The target is a DUF600 domain-containing protein from Jiangellaceae.

Target sequence: MSIPDQATLDAVGWAMIDAAGDDWRRLTLDVTAAGAEIEAGLAIERTGGDVDTGTELGLDLLDAVEDLRTSMARPGLGAWYLATITVTADRRVQGSFDFENPPWGGIHDGTPESGDADPEDLLEDHRMFPRDDAHLPAWHPARANGSHTIESDERDRRRS

Starting nanobody sequence: QLQLQESGPGLVKPSETLSLTCTVSGGSVERFGFHWGWIRQPPGKGLEWIGHINFIGITFYNPSLENRVTISVDTSKNQFSLKLSSVTAADTAVYYCARFRGFGFKPDDVNVRGQGTLVTVSS

This is the structural model for those sequences.
């Protein structure tokens, strides 16, 4: 399991605080990502107990999230697909990261029960952040074509 | 196939607590990246988001419900629940449990929902 650099995680936390403004007691950012696609939602718990969920996320926050994701990628292990990042009133920033479950709740297949992930985004993610076969999840679309990392798969799977 | 089924009393007295449980089958309430929660439809009105909870227990509630809402998860039973305190006749509605797609907080962002259960608040 990759452990984030605290300074990079804190940068996300500071961007969340900037988006929240002056009145908050707990901030929660849920993130789903594959390849170049990142989607996030910010929940701002106000000191009075109300929760605001409609805040527009600026490019600074999304850039900080992208930097965090990239910094946590490891050769052969890939990058996480899902994260939850919290900021508490004492300004501590904590993160929970998932490398194994699918982004957007699963691969889109046209049914109402499916997730919304575009398989092409996951294939791009595998090109950007290659995974060894042992770390490629069973649901991953790359497994439909041979279950190898993209770099290794190109060299090994070329049908010469 | 993922299925959600509401259960609980259909009649609740004013000032009491409405309590509902959603049983999830064909999937897991612990599935990362999903929010589980509740919407309702009062008679003759549109759908209203009540709240939801993510897999690590962070809750998001409709501010208009004045902190009367509690949503919780029982992972051992693969269930999640709603408690709505201090009910009035205005809380009479069809209640649906739901899985919310992406990071939406509106009824239109519901990915899968149950069949609904009518709860009537009456003396």
């Amino acid at each position: 399991m990759s452990i984030p650099d605290q300074a990079t995680l804190d940068a996300v936390g500071w961007a969340m605080i900037d988006a929240a403004g002056d009145d908050w007691r707990r901030l929660t950012l849920d993130v789903t990502a594959a390849g170049a696609e990142i989607e996030a939602g910010l929940a701002i718990e106000r000191t009075g107990g109300d929760v605001d969920t409609g805040t527009e996320l600026g490019l600074d926050l999304l850039d900080a999230v992208e930097d965090l994701r990239t910094s946590m990628a490891r050769p052969g292990l890939g990058a996480w697909y899902l994260a939850t990042i919290t900021v508490t009133a004492d300004r501590r920033v904590q993160g929970s990261f998932d490398f194994e479950n699918p982004p957007w709740g699963g691969i889109h297949d046209g049914t109402p029960e499916s997730g919304d992930a575009d398989p092409e985004d996951l294939l791009e993610d595998h090109r950007m952040f290659p995974r060894d076969d042992a770390h490629l999840p069973a649901w991953h679309p790359a497994r439909a074509n041979g279950s190898h990392t993209i770099e290794s798969d190109e060299r090994d799977r070329r049908r010469s | 196939q993922l299925q959600l089924q509401e259960s609980g009393p259909g009649l609740v007295k004013p000032s009491e607590t409405l309590s509902l449980t959603c049983t999830v089958s064909g999937g897991s309430v612990e599935r990362f990246g999903f929010h589980w929660g509740w919407i309702r439809q009062p008679p003759g009105k549109g759908l209203e988001w009540i709240g939801h909870i993510n897999f690590i227990g962070i809750t998001f509630y409709n501010p208009s419900l004045e902190n009367r809402v509690t949503i919780s998860v029982d992972t051992s039973k693969n269930q999640f629940s709603l408690k709505l305190s201090s009910v009035t006749a205005a809380d009479t509605a069809v209640y649906y449990c739901a899985r919310f797609r992406g990071f939406g907080f509106k009824p239109d962002d519901v990915n899968v929902r149950g069949q609904g259960t009518l709860v009537t608040v009456s003396s």

Nothing here is measured in a lab: the structures and the effect of each edit are computed predictions.

The first mutant has tyrosine in place of Phe60, in the binder's CDR2. The starting design has no reliable pose, so this phenylalanine has no assignable partners. The predicted change in binding is essentially none. The pose remains uncertain with the added hydroxyl, and the starting design stays the running best.

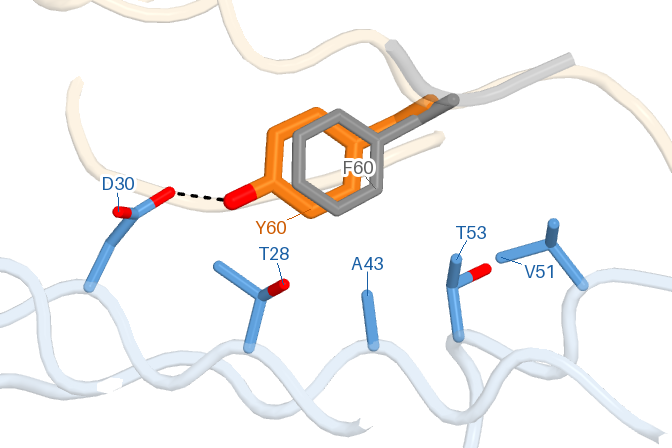
Tyrosine (orange) in place of binder Phe60 (gray), with target residues including Thr28, Ala43 and Val51 in blue. Here and below, any dashes link polar atoms that lie close in one sampled model; a bond that most other predictions lack is treated as absent in the text.

Next comes tryptophan in place of Ile58, another CDR2 residue whose contacts are undefined. In sum, the prediction is a setback. The bulkier mutant has no dependable pose either, so contacts cannot explain the loss, and the edit is dropped.

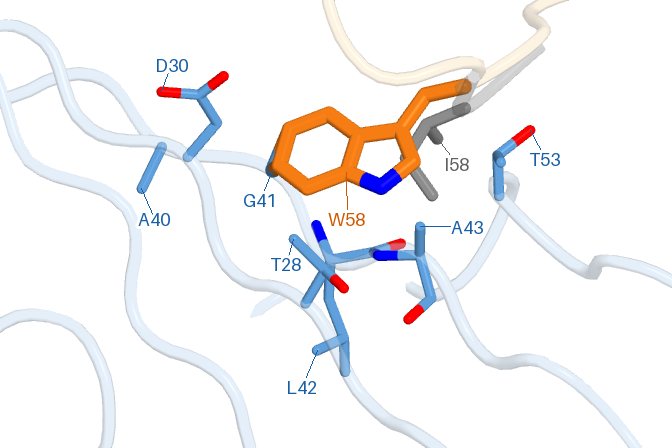
Tryptophan in place of binder Ile58, with the old binder laid onto the new pose and target Thr28, Asp30 and Ala43 among the residues drawn.

Now take histidine in place of Phe55 in CDR2, with tyrosine in place of Phe105 in CDR3. Neither phenylalanine has assignable contacts. Predicted engagement of the target strengthens, and this mutant becomes the running best. A credible pose appears, in which His55 grazes target Thr84 and Ser96 and Tyr105 rests against target Thr53. More polar rings may suit these hydroxyl-bearing residues, though neither edit can be credited alone.

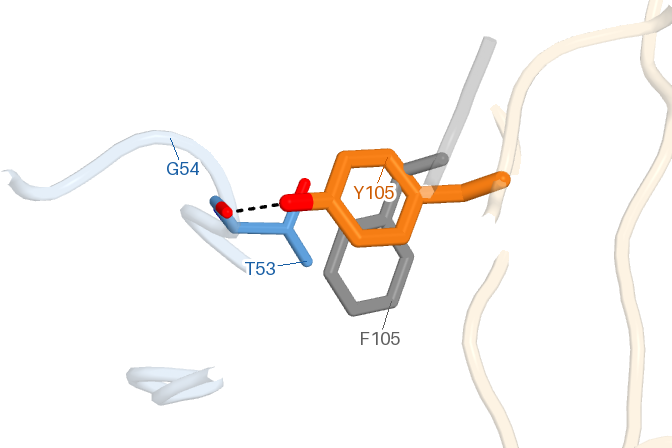
Tyrosine in place of binder Phe105, with target Thr53 and Gly54.

In CDR1, consider serine in place of Phe32, whose ring lies against target Leu82, Ala83, Ser96, Phe97 and Asp98. This mutant is expected to fall far short of the running best in binding. It can no longer be placed reliably on the target, probably because serine is too small to cover that stretch of strands. Phe32 stays.

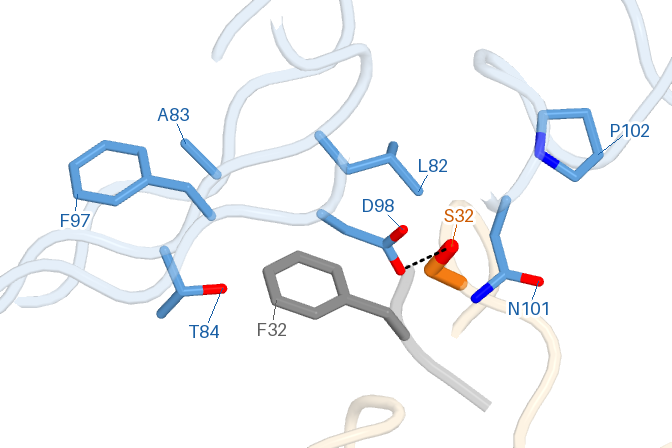
Serine in place of binder Phe32, with target residues including Leu82, Ala83, Phe97 and Asp98.

Another CDR1 mutant pairs glutamate in place of Arg31 with tyrosine in place of Phe34. Arg31 brushes target Asn101, Pro102 and Gly105, and Phe34 sits against that same glycine. The computed change in binding is a decrease, and the pose becomes uncertain. Reversing a charge near an acidic target may be costly, but so may the new hydroxyl. Neither edit is kept.

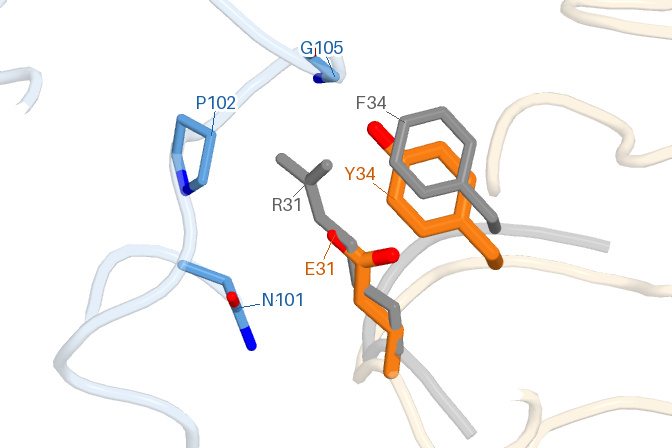
Glutamate in place of binder Arg31 and tyrosine in place of Phe34, with target Asn101, Pro102 and Gly105.

Turn to CDR3, with asparagine in place of Arg101, which forms a salt bridge with target Asp116. The prediction amounts to a large setback. No trustworthy pose remains, which suggests that the charge pair helps position this design and that a short, neutral amide cannot stand in. Arg101 is retained.

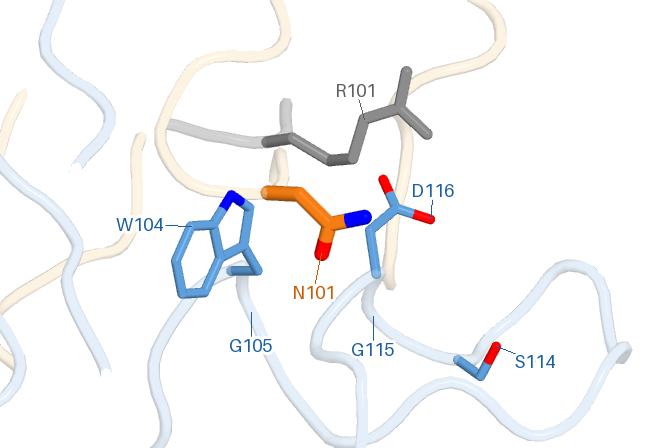
Asparagine in place of binder Arg101, with target residues including Trp104, Ser114 and Asp116.

The next mutant carries asparagine in place of Glu30 in CDR1 and glutamate in place of Ile58 in CDR2. Glu30 has no consistent partner, while Ile58 leans on target Arg26 and Thr28. Modelled engagement weakens sharply, and the pose is again unresolved. Replacing a nonpolar contact with a carboxylate is a plausible cause, but the two edits are not separated, and both are discarded.

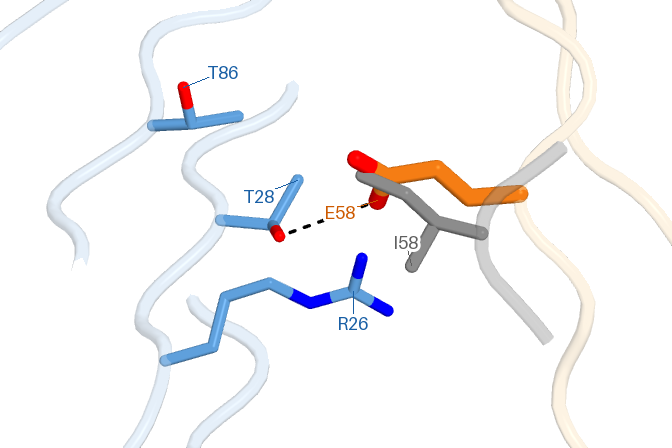
Glutamate in place of binder Ile58, with target Arg26, Thr28 and Thr86.

Now consider lysine in place of His35, a CDR1 residue that hydrogen-bonds to target Asp30. This mutant is expected to surpass the running best in binding, and it is carried forward. Lys35 makes a salt bridge with that aspartate, and its full positive charge probably suits the carboxylate better than a mostly neutral histidine does. Elsewhere, binder Phe103 gains contact with target Gly41, while binder Ile58 leaves target Arg26 and binder Asn111 loses its hydrogen bond to the backbone of target Ser114.

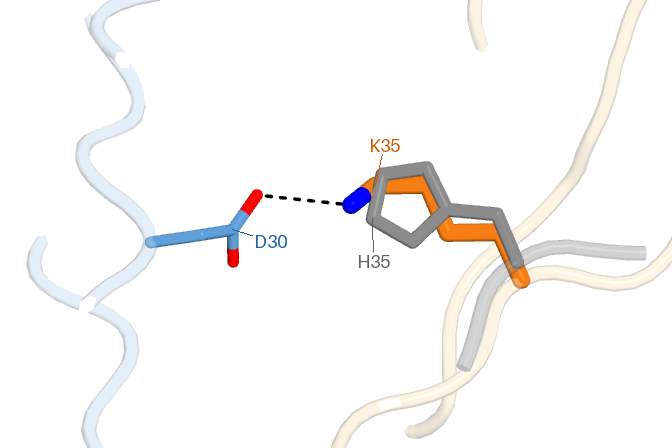
Lysine in place of binder His35, with target Asp30.

In CDR3, the next edit is leucine in place of Gly102, which only skims target Asp30. The predicted change in binding is a large increase, making this the running best. Leu102 settles against the aspartate, and binder His55 gains a hydrogen bond to target Ser96. Leucine likely fills space that glycine leaves empty, and it may also make the loop less flexible.

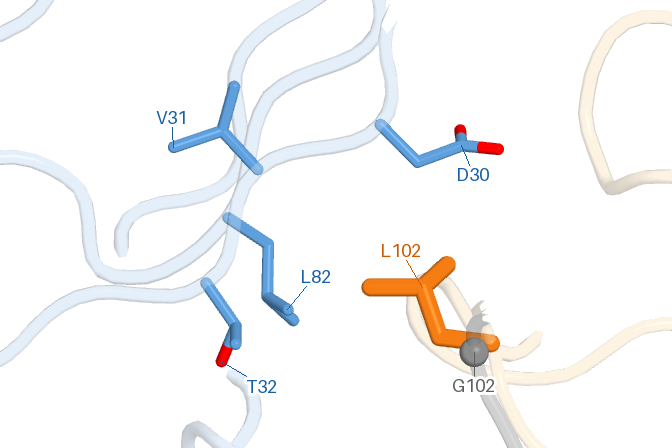
Leucine in place of binder Gly102, with target Asp30, Val31, Thr32 and Leu82.

Then comes serine in place of Arg99, a CDR3 residue hydrogen-bonded to the backbone of target Glu113. Overall, a large setback is predicted. Serine makes no lasting contact, presumably because it lacks the reach. The binder also loses the contacts of Phe34 with target Gly105 and Phe103 with target Thr32, along with its His55 hydrogen bond. Binder Glu66 gains a salt bridge with target Arg25 but comes near the like charge of target Glu45. Arg99 stays.

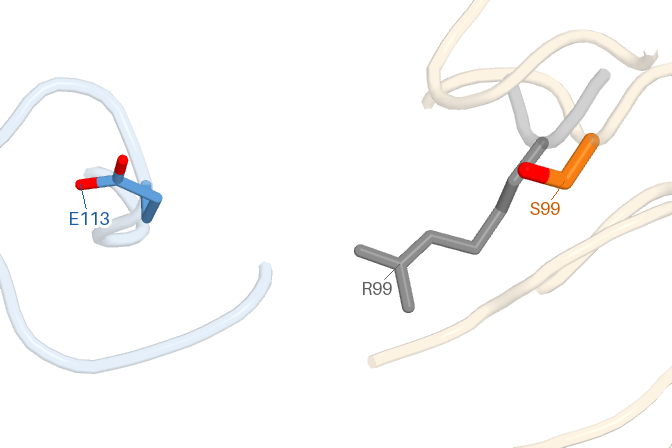
Serine in place of binder Arg99, with target Glu113.

Another CDR3 mutant combines threonine in place of Tyr105 with serine in place of Asn111. Tyr105 rests on target Thr53, and Asn111 lightly touches target Pro112, Glu113 and Ser114. Computed engagement wanes greatly, so the pair is dropped. Neither smaller residue holds a contact, and binder Ile56 and Phe60 lose their packing against target Ser96 and Thr28, respectively. Removing the ring may be the larger cost, but that is not tested alone.

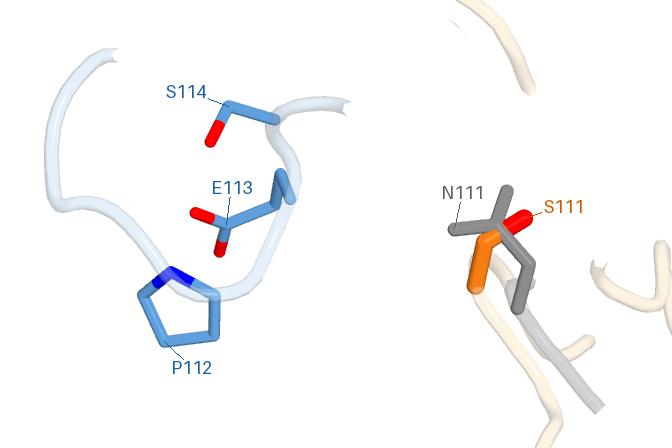
Serine in place of binder Asn111, with target Pro112, Glu113 and Ser114.

Staying in CDR3, take leucine in place of Phe103, which spans target Asp30, Thr32, Glu39, Ala40 and Gly41. The mutant is expected to bind about as well as the running best, which remains unchanged. Leucine still meets target Asp30, Glu39 and Ala40. Binder Phe32 picks up target Thr84, while binder Ile56 loses target Ser96. A smaller hydrophobic side chain apparently covers enough of this patch.

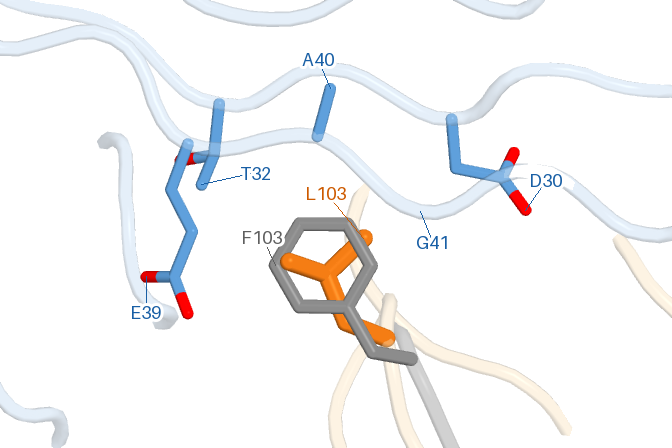
Leucine in place of binder Phe103, with target Asp30, Thr32, Glu39, Ala40 and Gly41.

Next is threonine in place of Arg31 in CDR1, with asparagine in place of Tyr105 in CDR3. Arg31 now hydrogen-bonds to target Asn101, and Tyr105 lies against target Thr53. The computed verdict is a large setback, and neither edit is adopted. Binder Thr31 only grazes target Asn101, while binder Asn105 hydrogen-bonds to target Thr53. The new bond seemingly cannot offset the combined loss of the arginine's bond and the ring's packing.

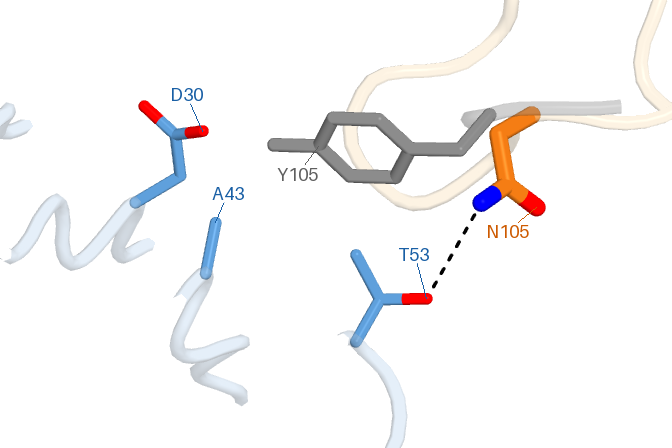
Asparagine in place of binder Tyr105, with target Asp30, Ala43 and Thr53.

Consider arginine in place of Phe34 in CDR1, with tyrosine in place of Leu102 in CDR3. The old residues sit against target Gly105 and Asp30, respectively. Predicted engagement falls steeply, and the running best stands. Arg34 scarcely meets the glycine, whereas Tyr102 covers target Asp30, Val31, Thr32 and Leu82 and hydrogen-bonds to the Val31 backbone. On the binder, His55 switches its hydrogen bond from target Ser96 to Thr84, Pro63 meets target Gly49 and Asp50, and Ile56 and Phe60 lose target Ser96 and Thr28. The larger tyrosine may shift the binder, or the loss of Phe34 may dominate. Either way, more contacts at one position do not guarantee better predicted binding.

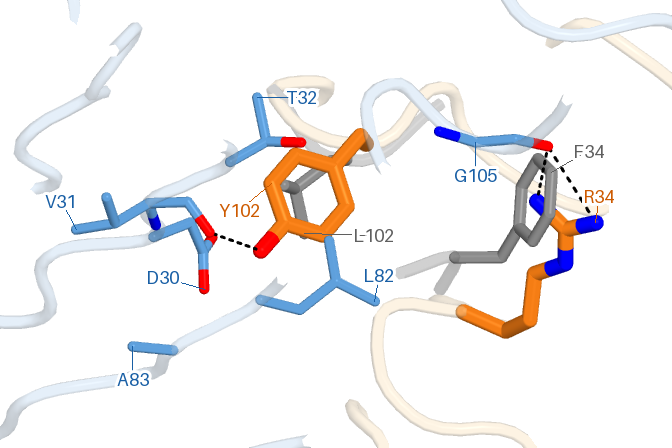
Tyrosine in place of binder Leu102 and arginine in place of Phe34, with target residues including Asp30, Val31, Leu82 and Gly105.

Now take lysine in place of Arg31, the CDR1 residue hydrogen-bonded to target Asn101. This mutant is expected to bind less well than the running best, so arginine stays. Lysine keeps the charge but only brushes the asparagine, suggesting that arginine's reach and hydrogen-bonding geometry matter here.

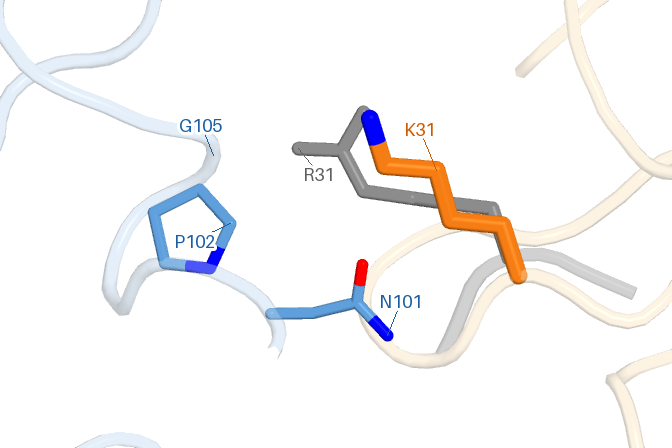
Lysine in place of binder Arg31, with target Asn101, Pro102 and Gly105.

The best design overall has lysine in place of His35, histidine in place of Phe55, leucine in place of Gly102 and tyrosine in place of Phe105. It has a confidently modelled interface and is predicted to bind far better than the start.

Final nanobody sequence: QLQLQESGPGLVKPSETLSLTCTVSGGSVERFGFKWGWIRQPPGKGLEWIGHINHIGITFYNPSLENRVTISVDTSKNQFSLKLSSVTAADTAVYYCARFRLFGYKPDDVNVRGQGTLVTVSS

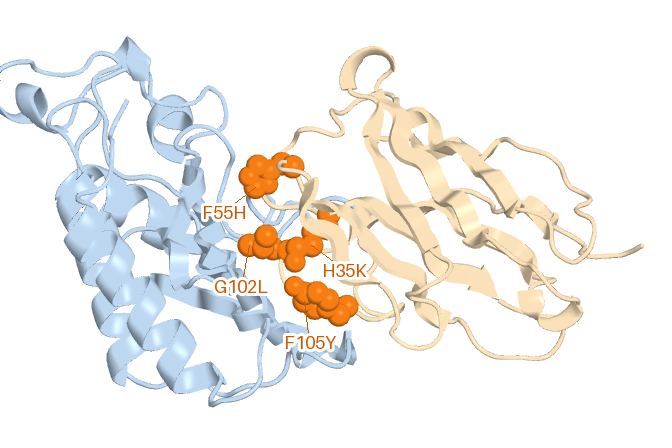
The whole final complex, with the target pale blue, the binder pale orange and the side chains that differ from the start as orange spheres.

Against this target, the predictions favor a binder that meets target Asp30 with both charge and packing: lysine at binder position 35, leucine at 102, and a hydrophobic residue at 103, where phenylalanine and leucine do about equally well. They favor the ring of binder Phe32 over the strands around target Leu82 and Phe97, and binder arginines at 31 and 99 for hydrogen bonds to target Asn101 and the Glu113 backbone. Binder Arg101 also appears worth keeping, although its salt bridge is not among the final design's main contacts.

On the weaker evidence of paired edits, the predictions favor Phe34, His55, Ile58 and Tyr105 in the binder. They argue against trading its large contact residues for short polar ones or treating lysine as equivalent to Arg31, and, more tentatively, against glutamate at 31 or 58 and a ring as large as tyrosine at 102.